Engineer: The target is an HTH domain-containing protein from Butyrivibrio, possibly just one domain of it: MMIRSTDKAARLLCINEYLNTGKNINLQSLADDFGVSKRTIQRDMDEIKAFYANEIVREGKYRNVYFDKRTNSYRLD

The starting design is a 92-residue minibinder: SDDDVEYLEEVIETVAGMTDAEELREALKDMMKRGEKYVKKSRELRELLHESVVVMNKVDEEDDEEERERLKRELRELQAEAARRLLRKVRQ

The predicted pose of the binder on its target:
């Protein structure tokens, strides 16, 4: 079965869910899972970072999306 | 609190000399965490910190050295202003 998820909205929601549940998030692994390029996943991550930056304005809270070298993954703190 | 005043005075004195992007990122994160209760009460402070995070994220993405340095200067100025505004809130 060769299904590539190109639906950006669904992909962003999945990535955000992974961040919230502490799953291992690696750019290459996500690219493979969704059938898109690493560059596409990087852009998705940039948009999620922007979403959390905007929460400062709405809620006065900031949650940082960052790369953890120990787990080789992006995390939400 | 007196600890918060000392902290913010230290930030104001030191941030202008920070040249490392990781150091700037950690300083911004720490200031937002320590100042959260004041941030929630001030729209102006929330908007300033939002812009600071936006610029910080641009520093991370920028490959051009000259533009990266310009963005870091902008970030230092934003962080210093945020620290000064937080300090005024703490002292009230």
């Amino acid at each position: 079965m060769m299904i590539r998820s190109t639906d950006k909205a669904a992909r962003l929601l999945c990535i955000n869910e992974y961040l919230n549940t502490g799953k291992n998030i690696n750019l290459q692994s996500l690219a493979d899972d969704f059938g898109v390029s690493k560059r596409t996943i990087q852009r998705d991550m940039d948009e999620i970072k922007a979403f959390y930056a905007n929460e400062i304005v709405r809620e006065g809270k900031y949650r940082n999306v960052y790369f953890d070298k120990r787990t080789n993954s992006y995390r939400l703190d | 609190s007196d600890d918060d005043v000392e902290y913010l005075e230290e930030v104001i004195e030191t941030v202008a000399g920070m040249t490392d992007a990781e150091e700037l990122r950690e300083a911004l994160k720490d200031m937002m965490k320590r100042g959260e209760k004041y941030v929630k009460k001030s729209r102006e402070l929330r908007e300033l910190l939002h812009e600071s995070v936006v610029v910080m994220n641009k520093v991370d993405e920028e490959d051009d050295e000259e533009e990266r340095e310009r963005l870091k200067r902008e970030l230092r100025e934003l962080q210093a202003e945020a620290a000064r505004r937080l300090l005024r809130k703490v002292r009230q």

How does it sit?

Analyst: Every structure and outcome here is a model's prediction, with no laboratory measurement behind it. The binder's helices 2 and 3 face a target helix and the loop after it. From helix 3, R46, H50 and V53 cover the target's A53, I56 and V57, with hydrogen bonds from R46 to the V57 backbone and from H50 to N54. From helix 2, M32, V39 and K40 meet the target's G60, K61 and Y62 loop, while K29 forms a salt bridge with the target's D77.

Engineer: What happens with K40Q+R46N?

Analyst: Predicted affinity falls sharply, and the mutant cannot be placed reliably. In the start, K40 lies against the target's G60 and K61, while R46 spans I56, V57 and G60 and bonds to the backbone. Asparagine is probably too short for that job, but both swaps also remove positive charge, and their effects cannot be separated.

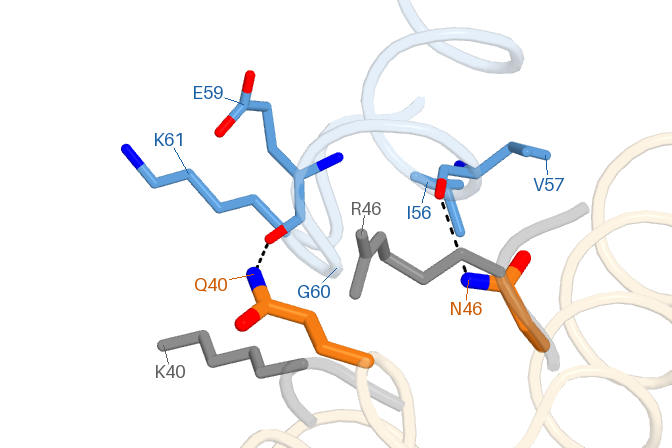
R46N and K40Q near the target's I56, V57, G60 and K61, with old side chains gray, new ones orange and target residues blue. These views use one predicted model apiece and draw its polar contacts as dashes; the text follows the consensus of the predictions, so the two can differ.

Engineer: And V53Y, on helix 3?

Analyst: It ranks worse. Valine nestles among the target's A53, I56 and Y62, whereas the tyrosine mutant has no dependable pose. A large ring may simply not fit there.

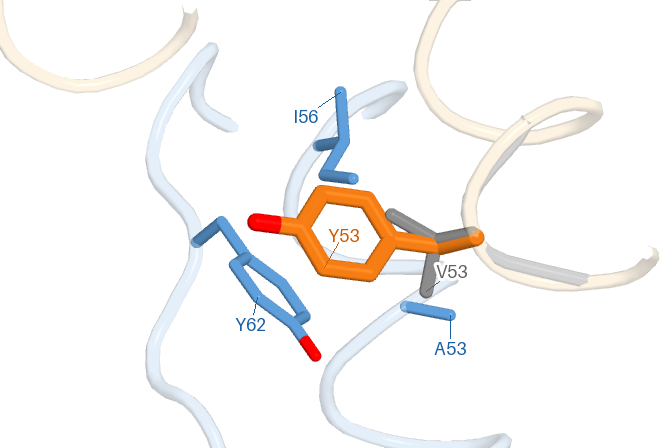
V53Y laid onto the earlier pose, beside the target's A53, I56 and Y62.

Engineer: How does H50K fare?

Analyst: It is predicted to strengthen binding, and becomes the parent sequence, the design that later swaps build on. Like histidine, lysine rests on the target's A53 and V57 and hydrogen-bonds to N54. The binder's E47 now reaches V57 too. A flexible chain with a polar tip may suit this partly greasy surface, though such similar contacts explain little of the gain.

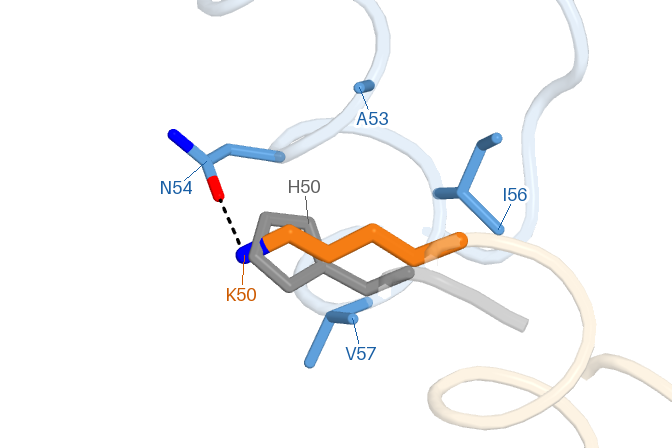
H50K with the target's A53, N54, I56 and V57.

Engineer: What about K29Q+N57L?

Analyst: The modelled interaction gets much weaker, with no trustworthy placement. In the parent sequence, K29 touches the target's Y62 and pairs with D77, while N57, on helix 3, lies against the target's K49. Glutamine cannot form a salt bridge, and leucine puts a greasy group near a charged residue. Either could contribute.

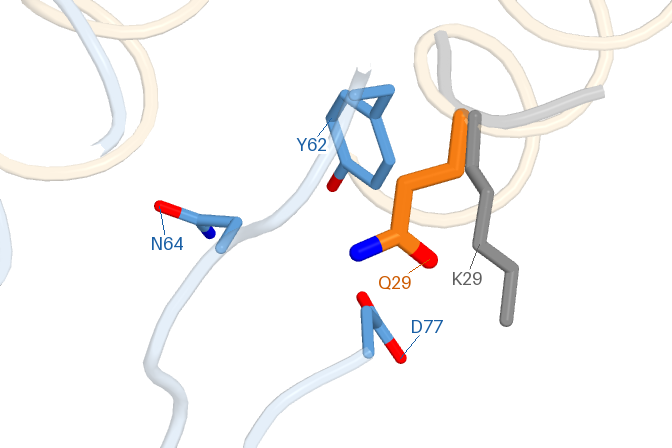
K29Q laid onto the earlier pose, near the target's Y62, N64 and D77.

Engineer: Does L49M+M56Q change anything?

Analyst: Predicted affinity is about the same, so the parent sequence stays. Both positions are on helix 3. Before and after, position 49 only grazes the target's I56, and position 56 brushes Y62 and N64. Such light contact probably leaves room for different side chains.

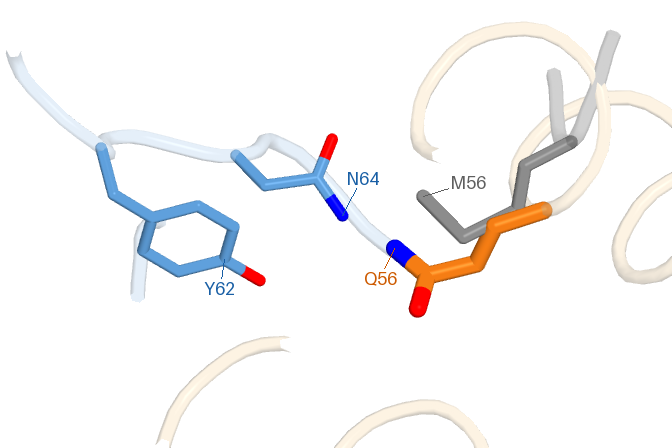
M56Q beside the target's Y62 and N64.

Engineer: What does M32Q+V53T do?

Analyst: This mutant ranks far worse. Glutamine at 32 keeps methionine's contact with the target's Y62 but loses I56. Threonine at 53 keeps both and adds N64. The binder's K50 also gains I56, and its N57 bonds to N64, so extra contacts are no guarantee of a better rank. Both swaps put polar groups near a hydrophobic patch, which may be the cost.

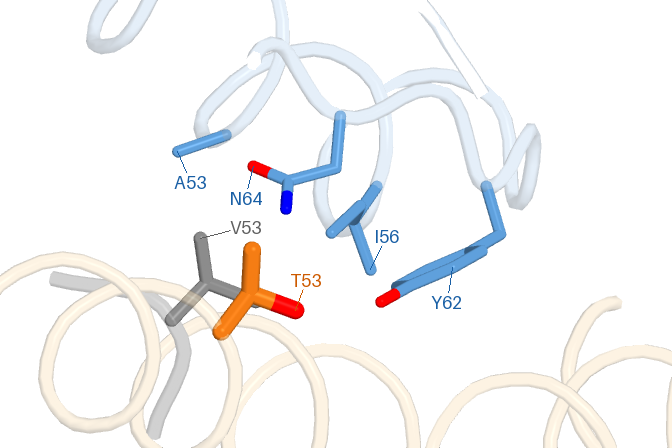
V53T among the target's A53, I56, Y62 and N64.

Engineer: And M32N alone?

Analyst: The modelled interaction is essentially unchanged, and the swap is not kept. Asparagine also holds the target's Y62 and gives up I56, so that lost contact seems affordable. This casts suspicion on V53T in the previous mutant, though asparagine is not glutamine and the case stays open.

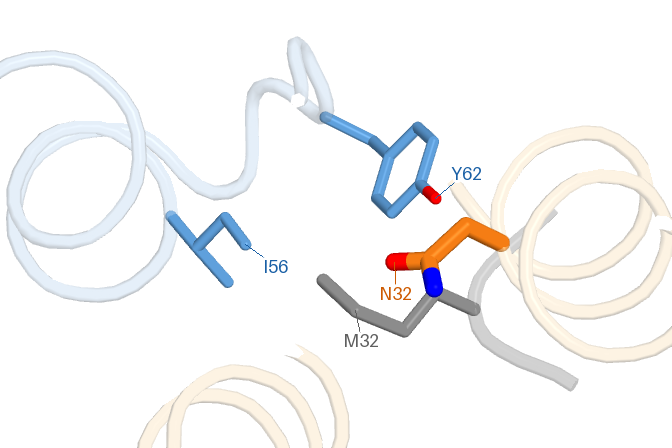
M32N next to the target's I56 and Y62.

Engineer: How about K40Y?

Analyst: It is predicted to weaken binding. In this parent sequence, lysine only skims the target's E59 and G60, and tyrosine skims E59 alone. Elsewhere, the binder's V53 and N57 gain contact with the target's N64. Losing a positive charge near the acidic E59 might matter, but these faint contacts do not settle it.

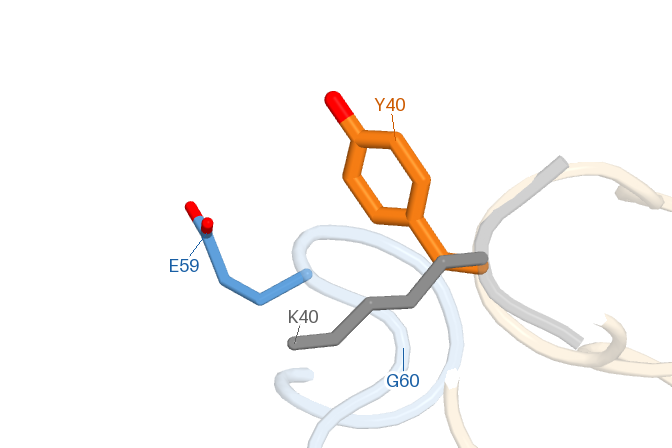
K40Y near the target's E59 and G60.

Engineer: What comes of K29R?

Analyst: It ranks about level, and lysine stays. Arginine still leans on the target's Y62 but loses the contact and salt bridge with D77. That particular bridge therefore looks dispensable, at least when the position stays long and positive.

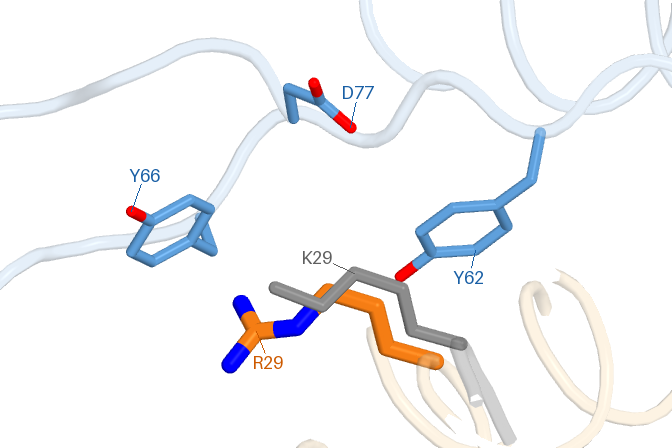
K29R with the target's Y62, Y66 and D77.

Engineer: And M32D?

Analyst: Predicted affinity drops steeply. Methionine lies against the target's I56 and Y62, but with aspartate the binder finds no convincing pose. Since the similarly sized asparagine is tolerated, the likely trouble is a negative charge that must shed water beside hydrophobic side chains.

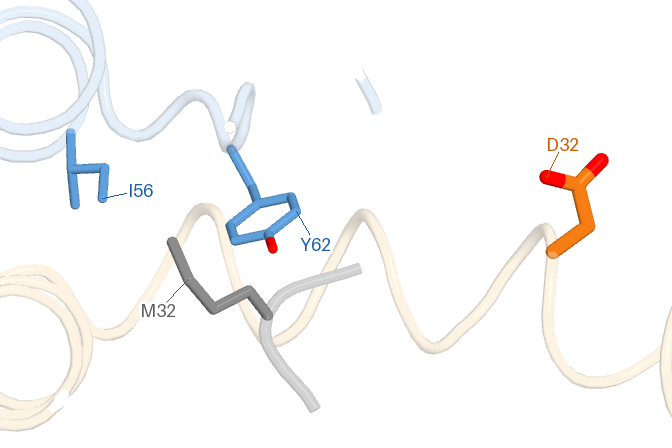
M32D laid onto the earlier pose, by the target's I56 and Y62.

Engineer: What is the result for L49F+D60S?

Analyst: The modelled interaction gets stronger, and this becomes the parent sequence, with K50 retained. Phenylalanine grazes the target's I56 just as leucine does. On helix 3, D60 has no steady partner, whereas serine sits against the target's Y66 and hydrogen-bonds to the F67 backbone. A small, neutral hydroxyl plausibly approaches that strand more easily than a carboxylate.

On helix 2, the binder's E22 gains a hydrogen bond to the target's Y66, and R25 reaches D77, though it also nears the positive R75. The binder's E61 leaves the like-charged target D46. The contacts point toward serine, but the swaps arrive together.

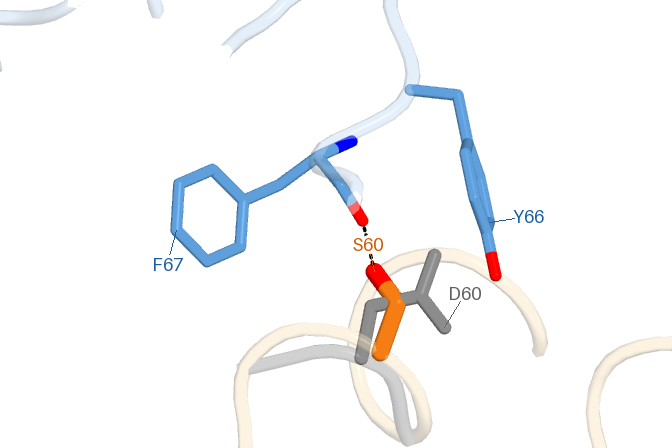
D60S beside the target's Y66 and F67, with the old binder laid onto the new pose.

Engineer: How does E22K+E61R do?

Analyst: Predicted affinity falls. E22 bonds to the target's Y66, despite sitting near the acidic D68, while lysine there holds no stable contact. At 61, arginine still touches the target's F67, but glutamate's salt bridge with K49 gives way to a meeting of like charges. The binder's V39 also loses the target's G60. Both charge reversals are plausible causes.

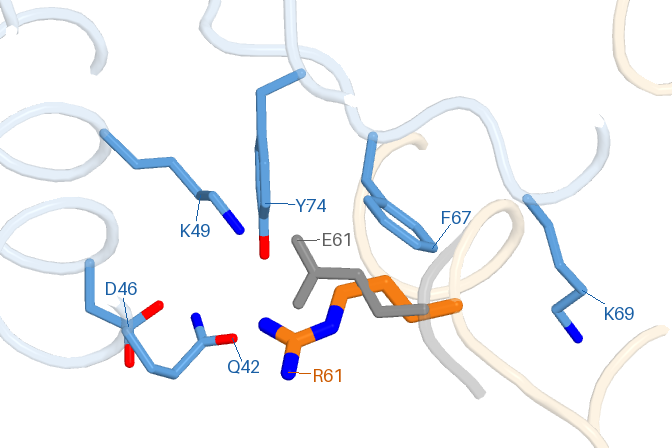
E61R with the target's D46, K49, F67 and K69.

Engineer: What about M32R?

Analyst: That ranks worse. Arginine touches the target's Y62 as methionine does, but the binder's V39 and K40 come away from G60, and its R25 no longer rests against D77. The long, charged side chain may nudge helix 2 out of place. Taken with aspartate and asparagine, it suggests that position 32 prefers to be neutral.

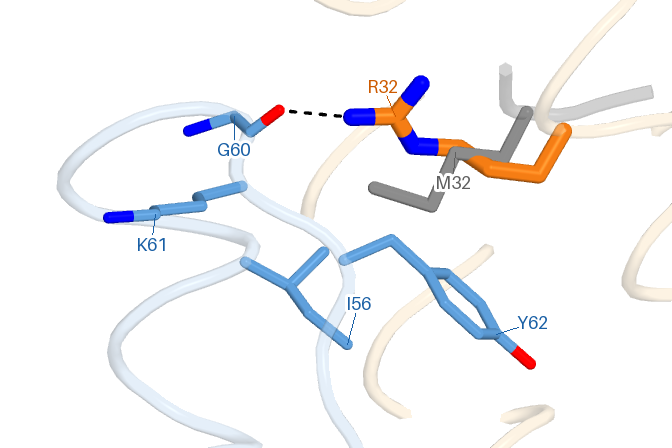
M32R near the target's I56, G60, K61 and Y62.

Engineer: And R25F+V39I, both on helix 2?

Analyst: The pair is predicted to weaken binding greatly. Phenylalanine keeps arginine's contact with the target's Y66 but forfeits its salt bridge with D77. Isoleucine loses valine's contact with the target's G60. The binder's K29 also stops resting on D77, and its S60 loses both Y66 and the F67 backbone bond. The disruption spreads across both helices, and neither swap can be singled out.

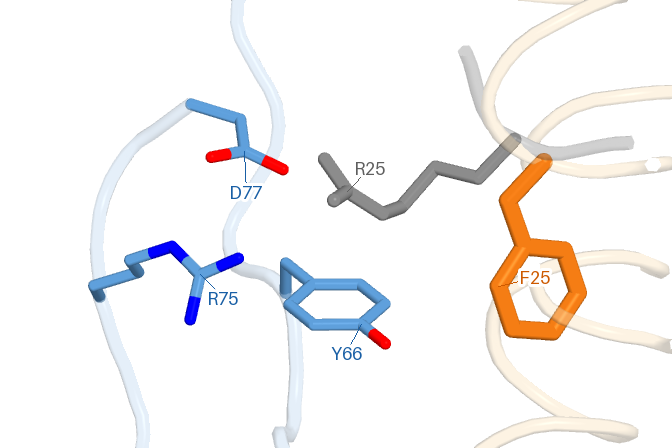
R25F beside the target's Y66, R75 and D77.

Engineer: What does R46W give?

Analyst: A much weaker modelled interaction, with the placement left uncertain. Arginine lies along the target's V57 and G60 and donates a hydrogen bond to the V57 backbone, near the end of that helix. Tryptophan is bulky and rigid, and probably cannot reproduce that reach and bond. This would also fit the earlier mutant containing R46N, though only this one isolates the position.

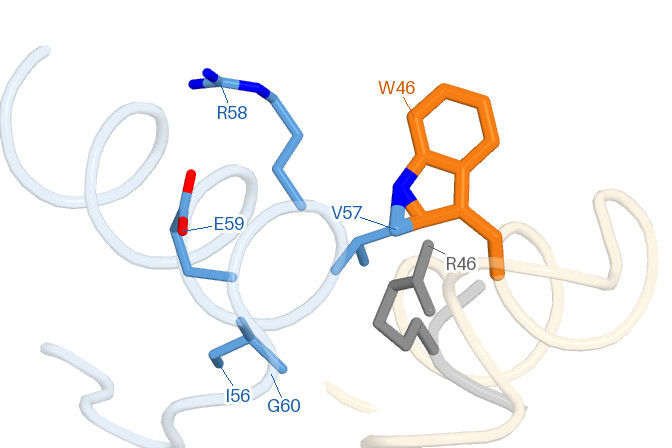
R46W by the target's I56, V57, R58, E59 and G60.

Engineer: How about R43K, on helix 3?

Analyst: Predicted affinity holds steady, and the swap is not adopted. Either side chain makes only glancing contact with the target's V57, and the charge is preserved, so little change is understandable.

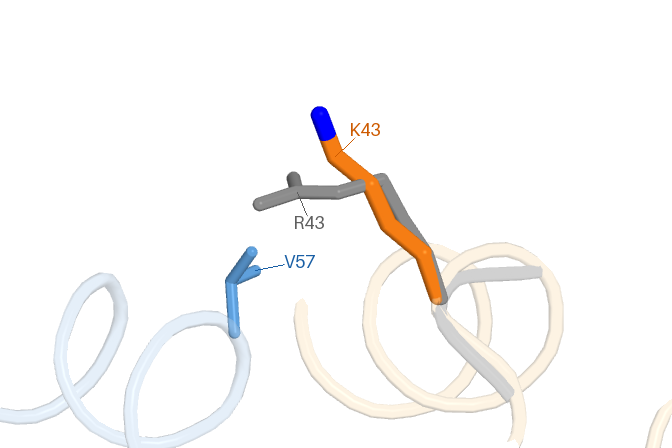
R43K near the target's V57.

Engineer: And F49M?

Analyst: It ranks much the same, so phenylalanine stays. Methionine brushes the target's I56 just as lightly. Leucine, phenylalanine and methionine all seem acceptable here, which supports D60S as the main source of the earlier paired gain.

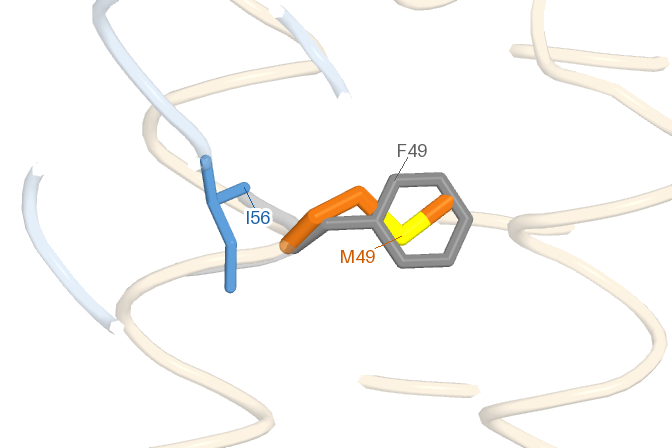
F49M near the target's I56.

Engineer: Which design comes out best overall?

Analyst: The one carrying L49F+H50K+D60S, which ranks far better than the start and has a confidently predicted interface: SDDDVEYLEEVIETVAGMTDAEELREALKDMMKRGEKYVKKSRELRELFKESVVVMNKVSEEDDEEERERLKRELRELQAEAARRLLRKVRQ

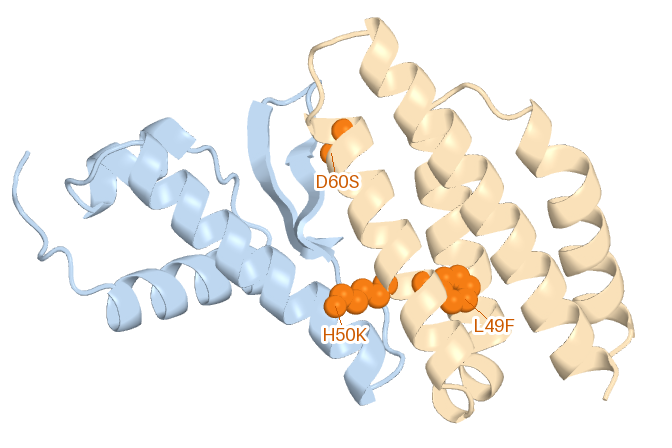
The final complex, with the target pale blue, the binder pale orange and side chains that differ from the start as orange spheres.

Engineer: So what does this target want from a binder?

Analyst: The predictions favor covering the target's I56, V57 and Y62 while making polar contacts around them. On binder helix 3, that means arginine at 46 for the V57 backbone, lysine at 50 for N54, and a compact hydrophobic residue such as valine at 53. Further along, they favor a small hydroxyl at 60 for the target's F67 backbone, and probably glutamate at 61 opposite K49.

On helix 2, they favor a neutral residue at 32 against the target's Y62, and lysine over tyrosine at 40. The binder's E22, R25 and V39 look worth keeping for the target's Y66, D77 and G60, respectively, though that evidence comes from paired swaps. Binder positions 29, 43, 49 and 56 accept some substitution. The things to avoid are large rings at 46 or 53, either charge at 32, and probably a positive residue facing the target's K49.